User: A tryptophan in a loop stands out at this site on phosphohistidine phosphatase from Bowdeniella. How does a 67-residue minibinder meet it?

Target: MEASKLILVRHAKSDWDLVVPDIDRPLASRGRRQAPHTGTWLAEQAFDVDLVALSPALRAQETWRLIATQWDMPAPVRTCEELYTFSGASLKRAIAGIAEAGSVLVVGHNPALEDLATQLTGQAVRMVTSAVAVIEYASSDRWLNDGTLQFCGRPGE

Starting binder: MDERIFREAAERVGLDGPRFEYALSYARYSPEFRERLLAIARAALSGEISAEEFRRRLKALPQEIDR

Advisor: All structures and outcomes here are computed predictions, with no assay behind them. That tryptophan, target W16, touches binder R19 and Y22 on helix 2, and P62, Q63 and D66 on helix 4. Binder Y22, S25, Y26 and Y29 gather around target F86, while binder D66 forms a salt bridge with target R10.

User: What does S25A+Y26F+P62K do?

Advisor: The modelled interface is about as good as before, so the parent sequence stays. The binder shifts: its A25 touches target P111 as well as F86, its F26 keeps only P111, and its K62 still meets W16. Binder P18 gains target D22 and Y84, but binder Y22 leaves W16 and Y29 leaves F86. Gains and losses may cancel.

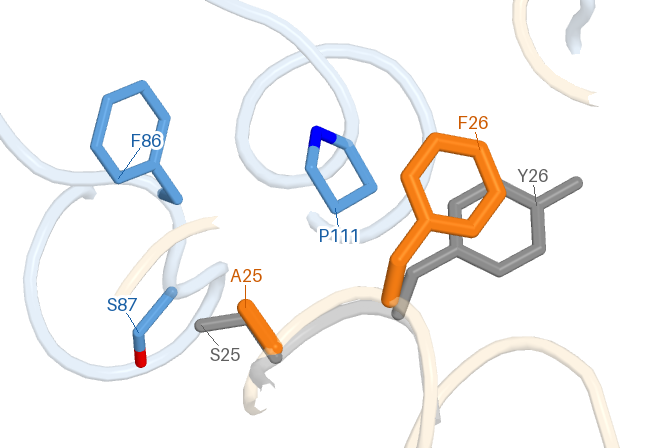
Y26F and S25A near target F86, S87 and P111, with the old binder laid onto the new pose; old side chains are gray, new ones orange and target residues blue. In every panel, a dashed line is a polar contact in that particular model; the description keeps to bonds found in a majority of the models.

User: And Y29L?

Advisor: The modelled interaction gets much weaker, and the substitution is dropped. Binder Y29 lies against target F86 and S87, whereas the leucine design has no reliable placement. Leucine is hydrophobic too, so the likely loss is the broad, flat ring.

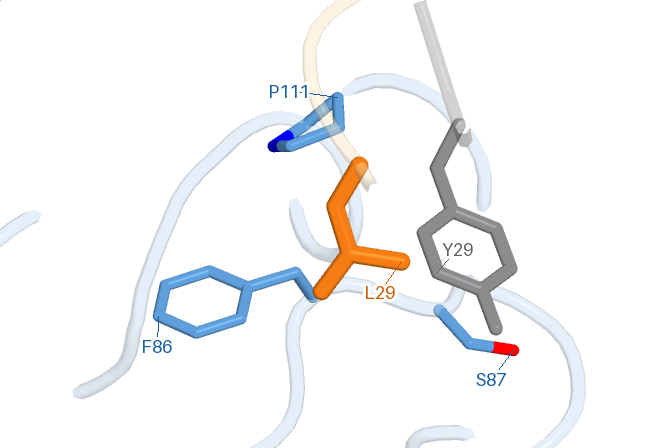
Y29L beside target F86, S87 and P111.

User: What about Y22D, also on helix 2?

Advisor: The modelled interface deteriorates sharply, so the parent sequence stands. Binder Y22 spans target W16 and F86; with aspartate, the binder's position becomes uncertain. A small, charged side chain presumably cannot replace a ring between these aromatic residues.

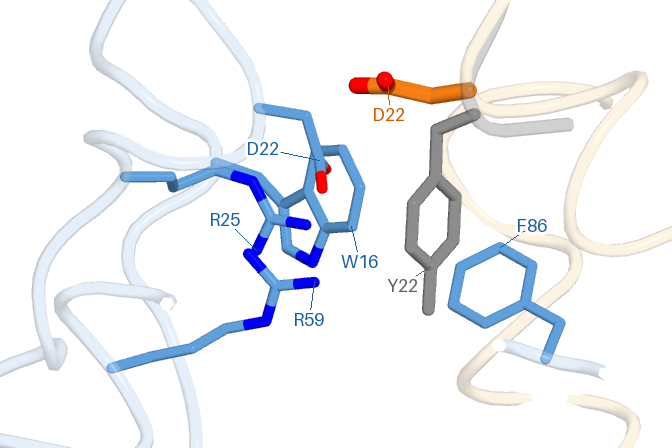
Y22D laid onto the earlier pose, near target W16, D22, R25, R59 and F86.

User: How does S25N fare?

Advisor: The modelled interaction gets stronger, and this design becomes the parent sequence. Both serine and asparagine rest against target F86. The larger amide may fit the ring better, but the contacts show no difference that explains the gain.

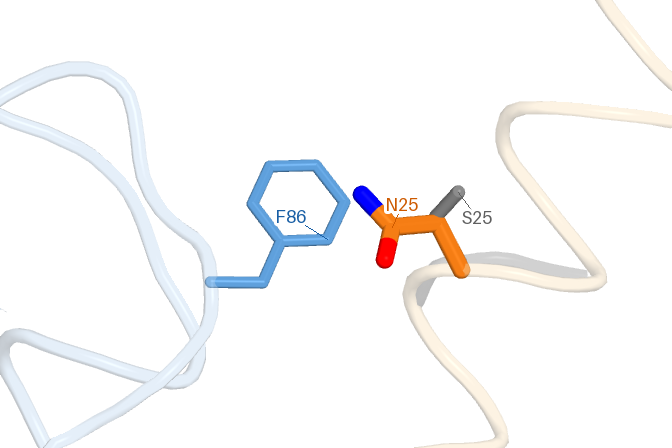
S25N next to target F86.

User: What happens with D66E on helix 4?

Advisor: The modelled interface improves, and E66 is carried forward. Binder D66 pairs with target R10 and hydrogen-bonds to K13, S14 and W16. Glutamate keeps bonds to those residues, swaps R10 for target R25, and adds a bond to the S14 backbone and contact with T129. Its extra reach seems useful in this design.

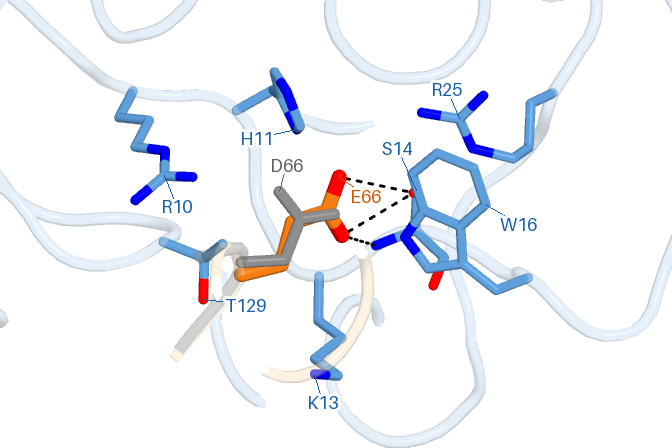
D66E among target R10, K13, S14, W16, R25 and T129.

User: And A10G+R34G+R36K+P62V together?

Advisor: The modelled interaction strengthens, and all four join the parent sequence. Binder positions 10, on helix 1, and 34 and 36, on helix 3, make no lasting target contact. Valine takes over proline's contact with target W16. Meanwhile binder P18 loses target V20, and E66 loses W16. The contacts do not account for the gain, and no single substitution can be credited.

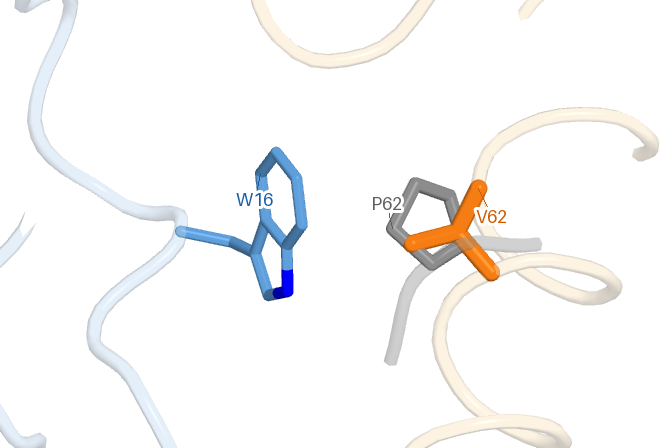
P62V against target W16.

User: What comes of P18A+Y26R+I65L+E66Q?

Advisor: The modelled interaction is far weaker, and none is kept. No dependable binding arrangement emerges. In the parent sequence, P18 touches target V19, Y26 covers F86, N110 and P111, and the I65 backbone bonds to R10. Putting a charge in place of the Y26 ring could hurt, as could neutralizing E66, the partner of target R25.

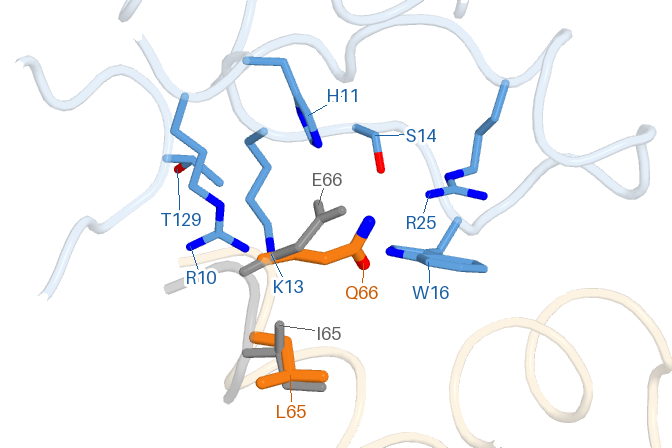
E66Q and I65L laid onto the earlier pose, near target R10, K13, S14, W16 and R25.

User: How about Y22K+E32K+V62I?

Advisor: The modelled interface deteriorates badly, and the design is discarded. Its placement is unresolved. Binder E32 only grazes target R126, and V62I is a modest change beside W16. Losing the Y22 ring is the likeliest cause, since aspartate there also costs heavily, though this design does not isolate it.

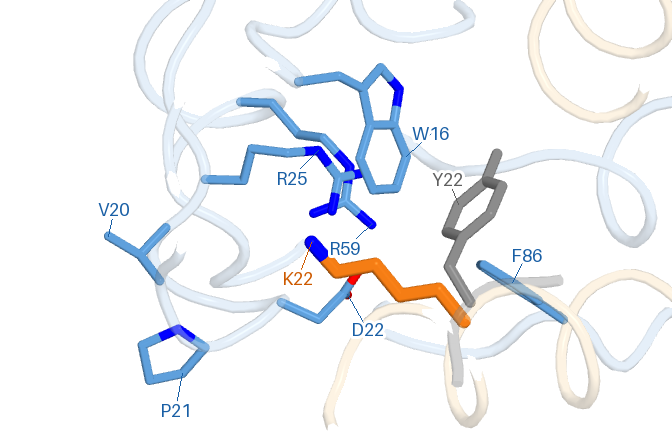
Y22K laid onto the earlier pose, near target W16, D22, R25, R59 and F86.

User: What does Y29F+L38E+Q63D give?

Advisor: The modelled interaction holds roughly steady, so the parent sequence remains. Binder F29 meets target F86 and S87 just as tyrosine does. Set beside the leucine result, that suggests the ring matters and the hydroxyl is dispensable. Binder position 38 has no stable target contact, and 63 only brushes target K13 either way.

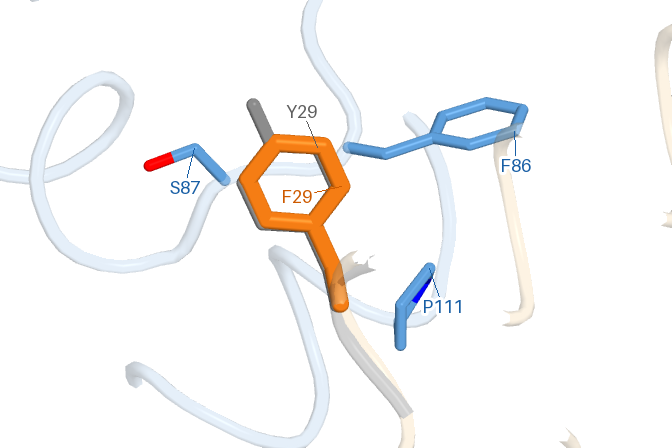
Y29F beside target F86, S87 and P111.

User: And N25S+Y26F+Q63K+E66D?

Advisor: Here the modelled interaction gets much weaker, and all four are dropped. Binder S25 and F26 keep the parent's contacts around target F86, while D66 trades target R25 for R10. Binder K63 brings a positive charge near target K13, but hardly touches it. These contacts do not explain so large a loss.

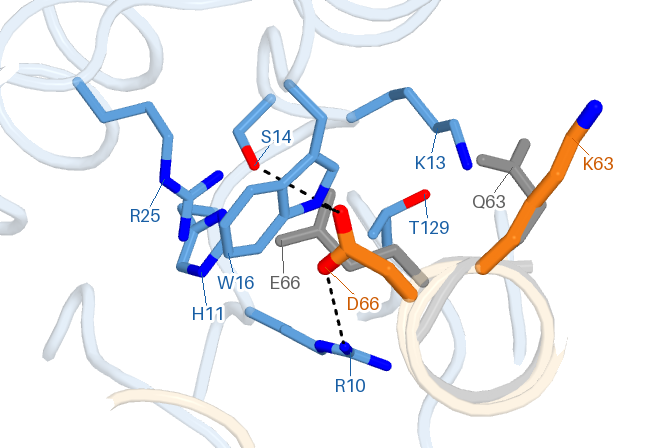
E66D and Q63K near target R10, K13, S14, W16 and R25.

User: What is the result of R19Y+Y26L+Q63E+E66W?

Advisor: The modelled interface deteriorates severely, leaving the parent sequence in place. The binder has no trustworthy orientation. The substitutions alter its R19 against target W16 and its Q63 near K13, remove the Y26 ring, and put a bulky tryptophan where E66 pairs with target R25. The last two are plausible causes, but cannot be separated.

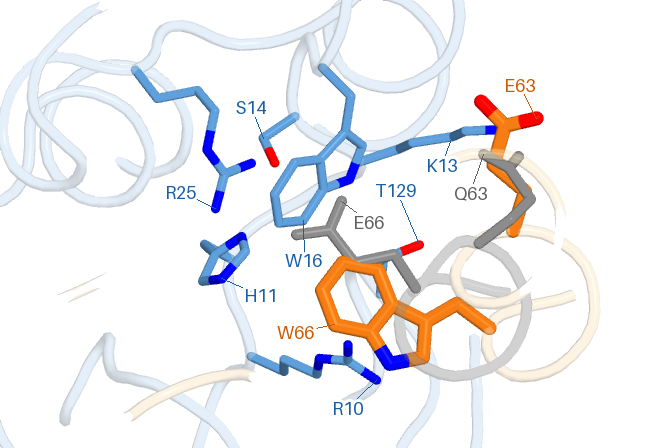
E66W and Q63E near target R10, K13, S14, W16 and R25.

User: What about R4E on helix 1?

Advisor: The modelled interaction is essentially unchanged, and R4 stays. Neither side chain holds a contact with the target. Elsewhere, binder R67 comes close to the like-charged target R126, at no evident cost.

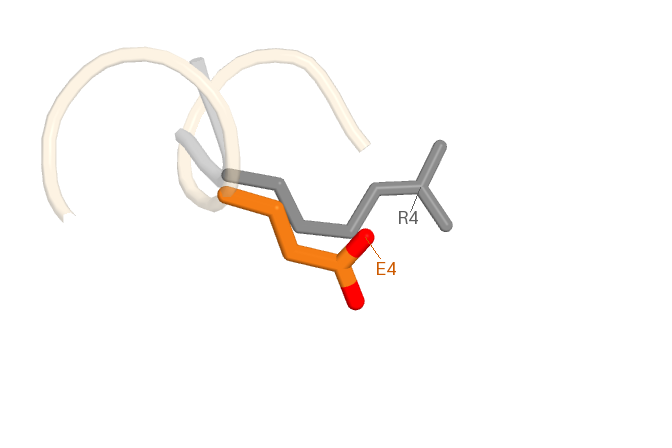
R4E, with no target residue close enough to draw.

User: And S46A on helix 3?

Advisor: The modelled interface stays level, so S46 remains. Neither serine nor alanine engages the target there, which probably explains the indifference.

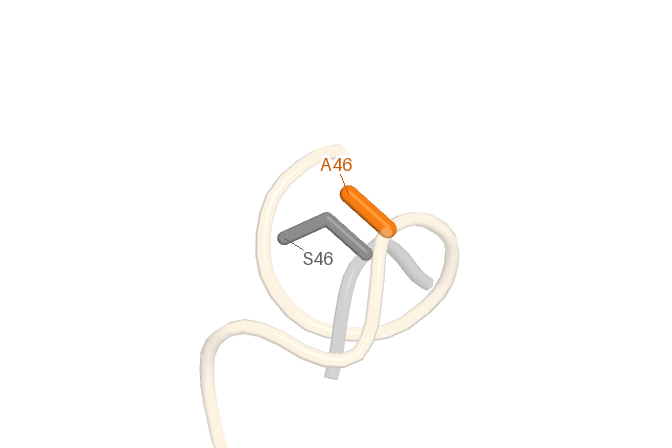
S46A, with no target residue near enough to show.

User: How does E11R+N25S+E66D fare?

Advisor: The modelled interaction is about as strong as that of the parent sequence, which stays. Binder position 11 makes no regular contact, S25 still meets target F86, and D66 pairs with target R10 instead of R25. The heavy loss with N25S+Y26F+Q63K+E66D therefore more likely involves Y26F or Q63K, although Y26F also appears in the first design without a net penalty.

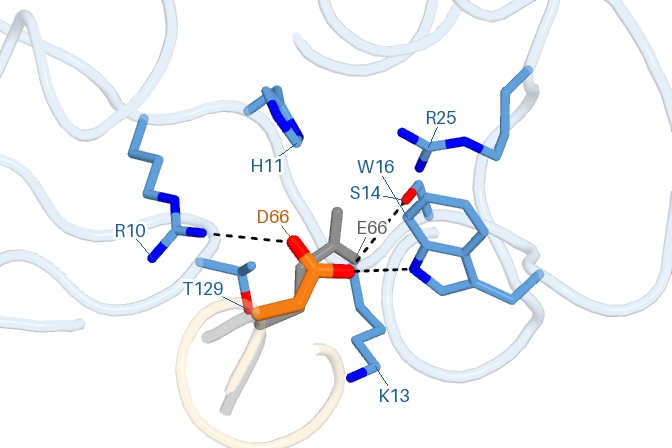
E66D among target R10, K13, S14, W16, R25 and T129.

User: What does L15V+Y29F+E66D do?

Advisor: The modelled interface improves, making this the parent sequence. Binder position 15, in a loop, has no persistent target contact, and F29 keeps target F86 and S87. Binder D66 gives up target R25, S14 and T129 for a salt bridge to R10 and a hydrogen bond to W16. No substitution is isolated. Since D66E helps earlier, the preferred acid may depend on the surrounding sequence.

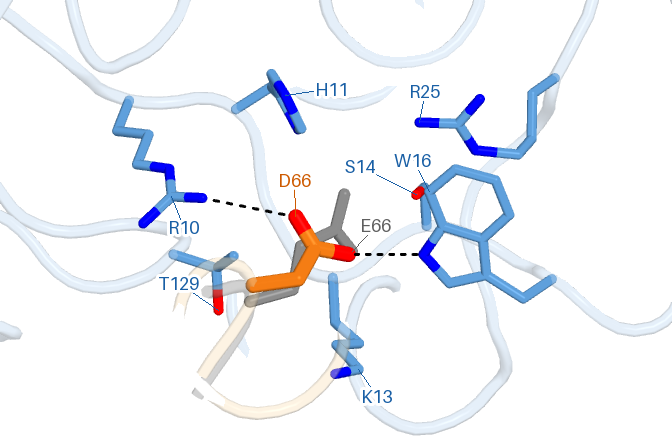
E66D near target R10, K13, S14, W16 and R25.

User: And Y26H+L58I+Q63D+D66M?

Advisor: The modelled interaction weakens greatly, and the design is set aside. It finds no convincing position on the target. Methionine cannot form binder D66's salt bridge with target R10, and histidine is smaller and more polar than Y26, so either could be responsible. Binder L58 makes no firm target contact, and Q63 only skims target K13.

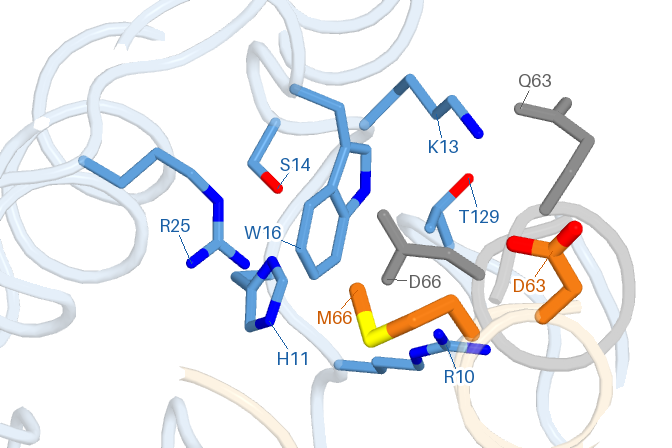
D66M and Q63D near target R10, K13, S14, W16 and R25.

User: Which design is best overall?

Advisor: The one carrying A10G+L15V+S25N+Y29F+R34G+R36K+P62V, with position 66 back at aspartate. Its modelled interaction is far stronger than the starting binder's, and its interface is predicted with confidence.

Final binder: MDERIFREAGERVGVDGPRFEYALNYARFSPEFGEKLLAIARAALSGEISAEEFRRRLKALVQEIDR

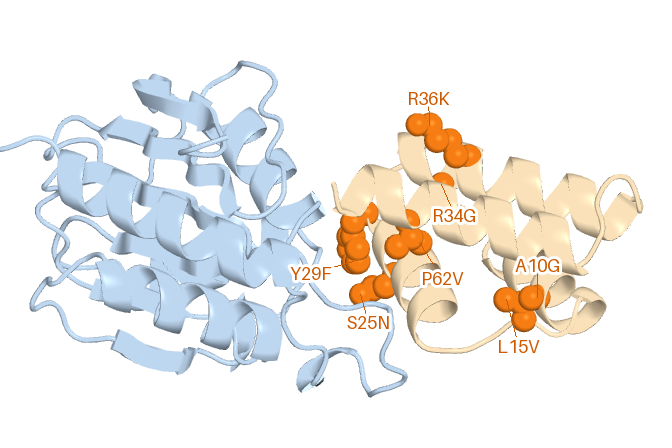
The whole final complex, with the target pale blue, the binder pale orange and side chains that differ from the start as orange spheres.

User: So what does this target want from a binder?

Advisor: The predictions favor aromatic rings along helix 2: tyrosine at binder position 22 between target W16 and F86, tyrosine at 26 over F86, N110 and P111, and phenylalanine or tyrosine at 29 against F86 and S87. Phenylalanine at 26 gives mixed results. In the best design, binder N25 also touches target F86, and R19 and V62 flank target W16.

They also favor an acid at binder position 66, aspartate for target R10 or glutamate for target R25. Nearby, the backbones of binder I65 and R67 bond to target R10 and T129.

The things to avoid are a charged side chain at binder position 22 and leucine at 29. Arginine, leucine or histidine at 26, and an uncharged residue at 66, also look unfavorable, though those changes always come together and with others, so their separate costs are unknown.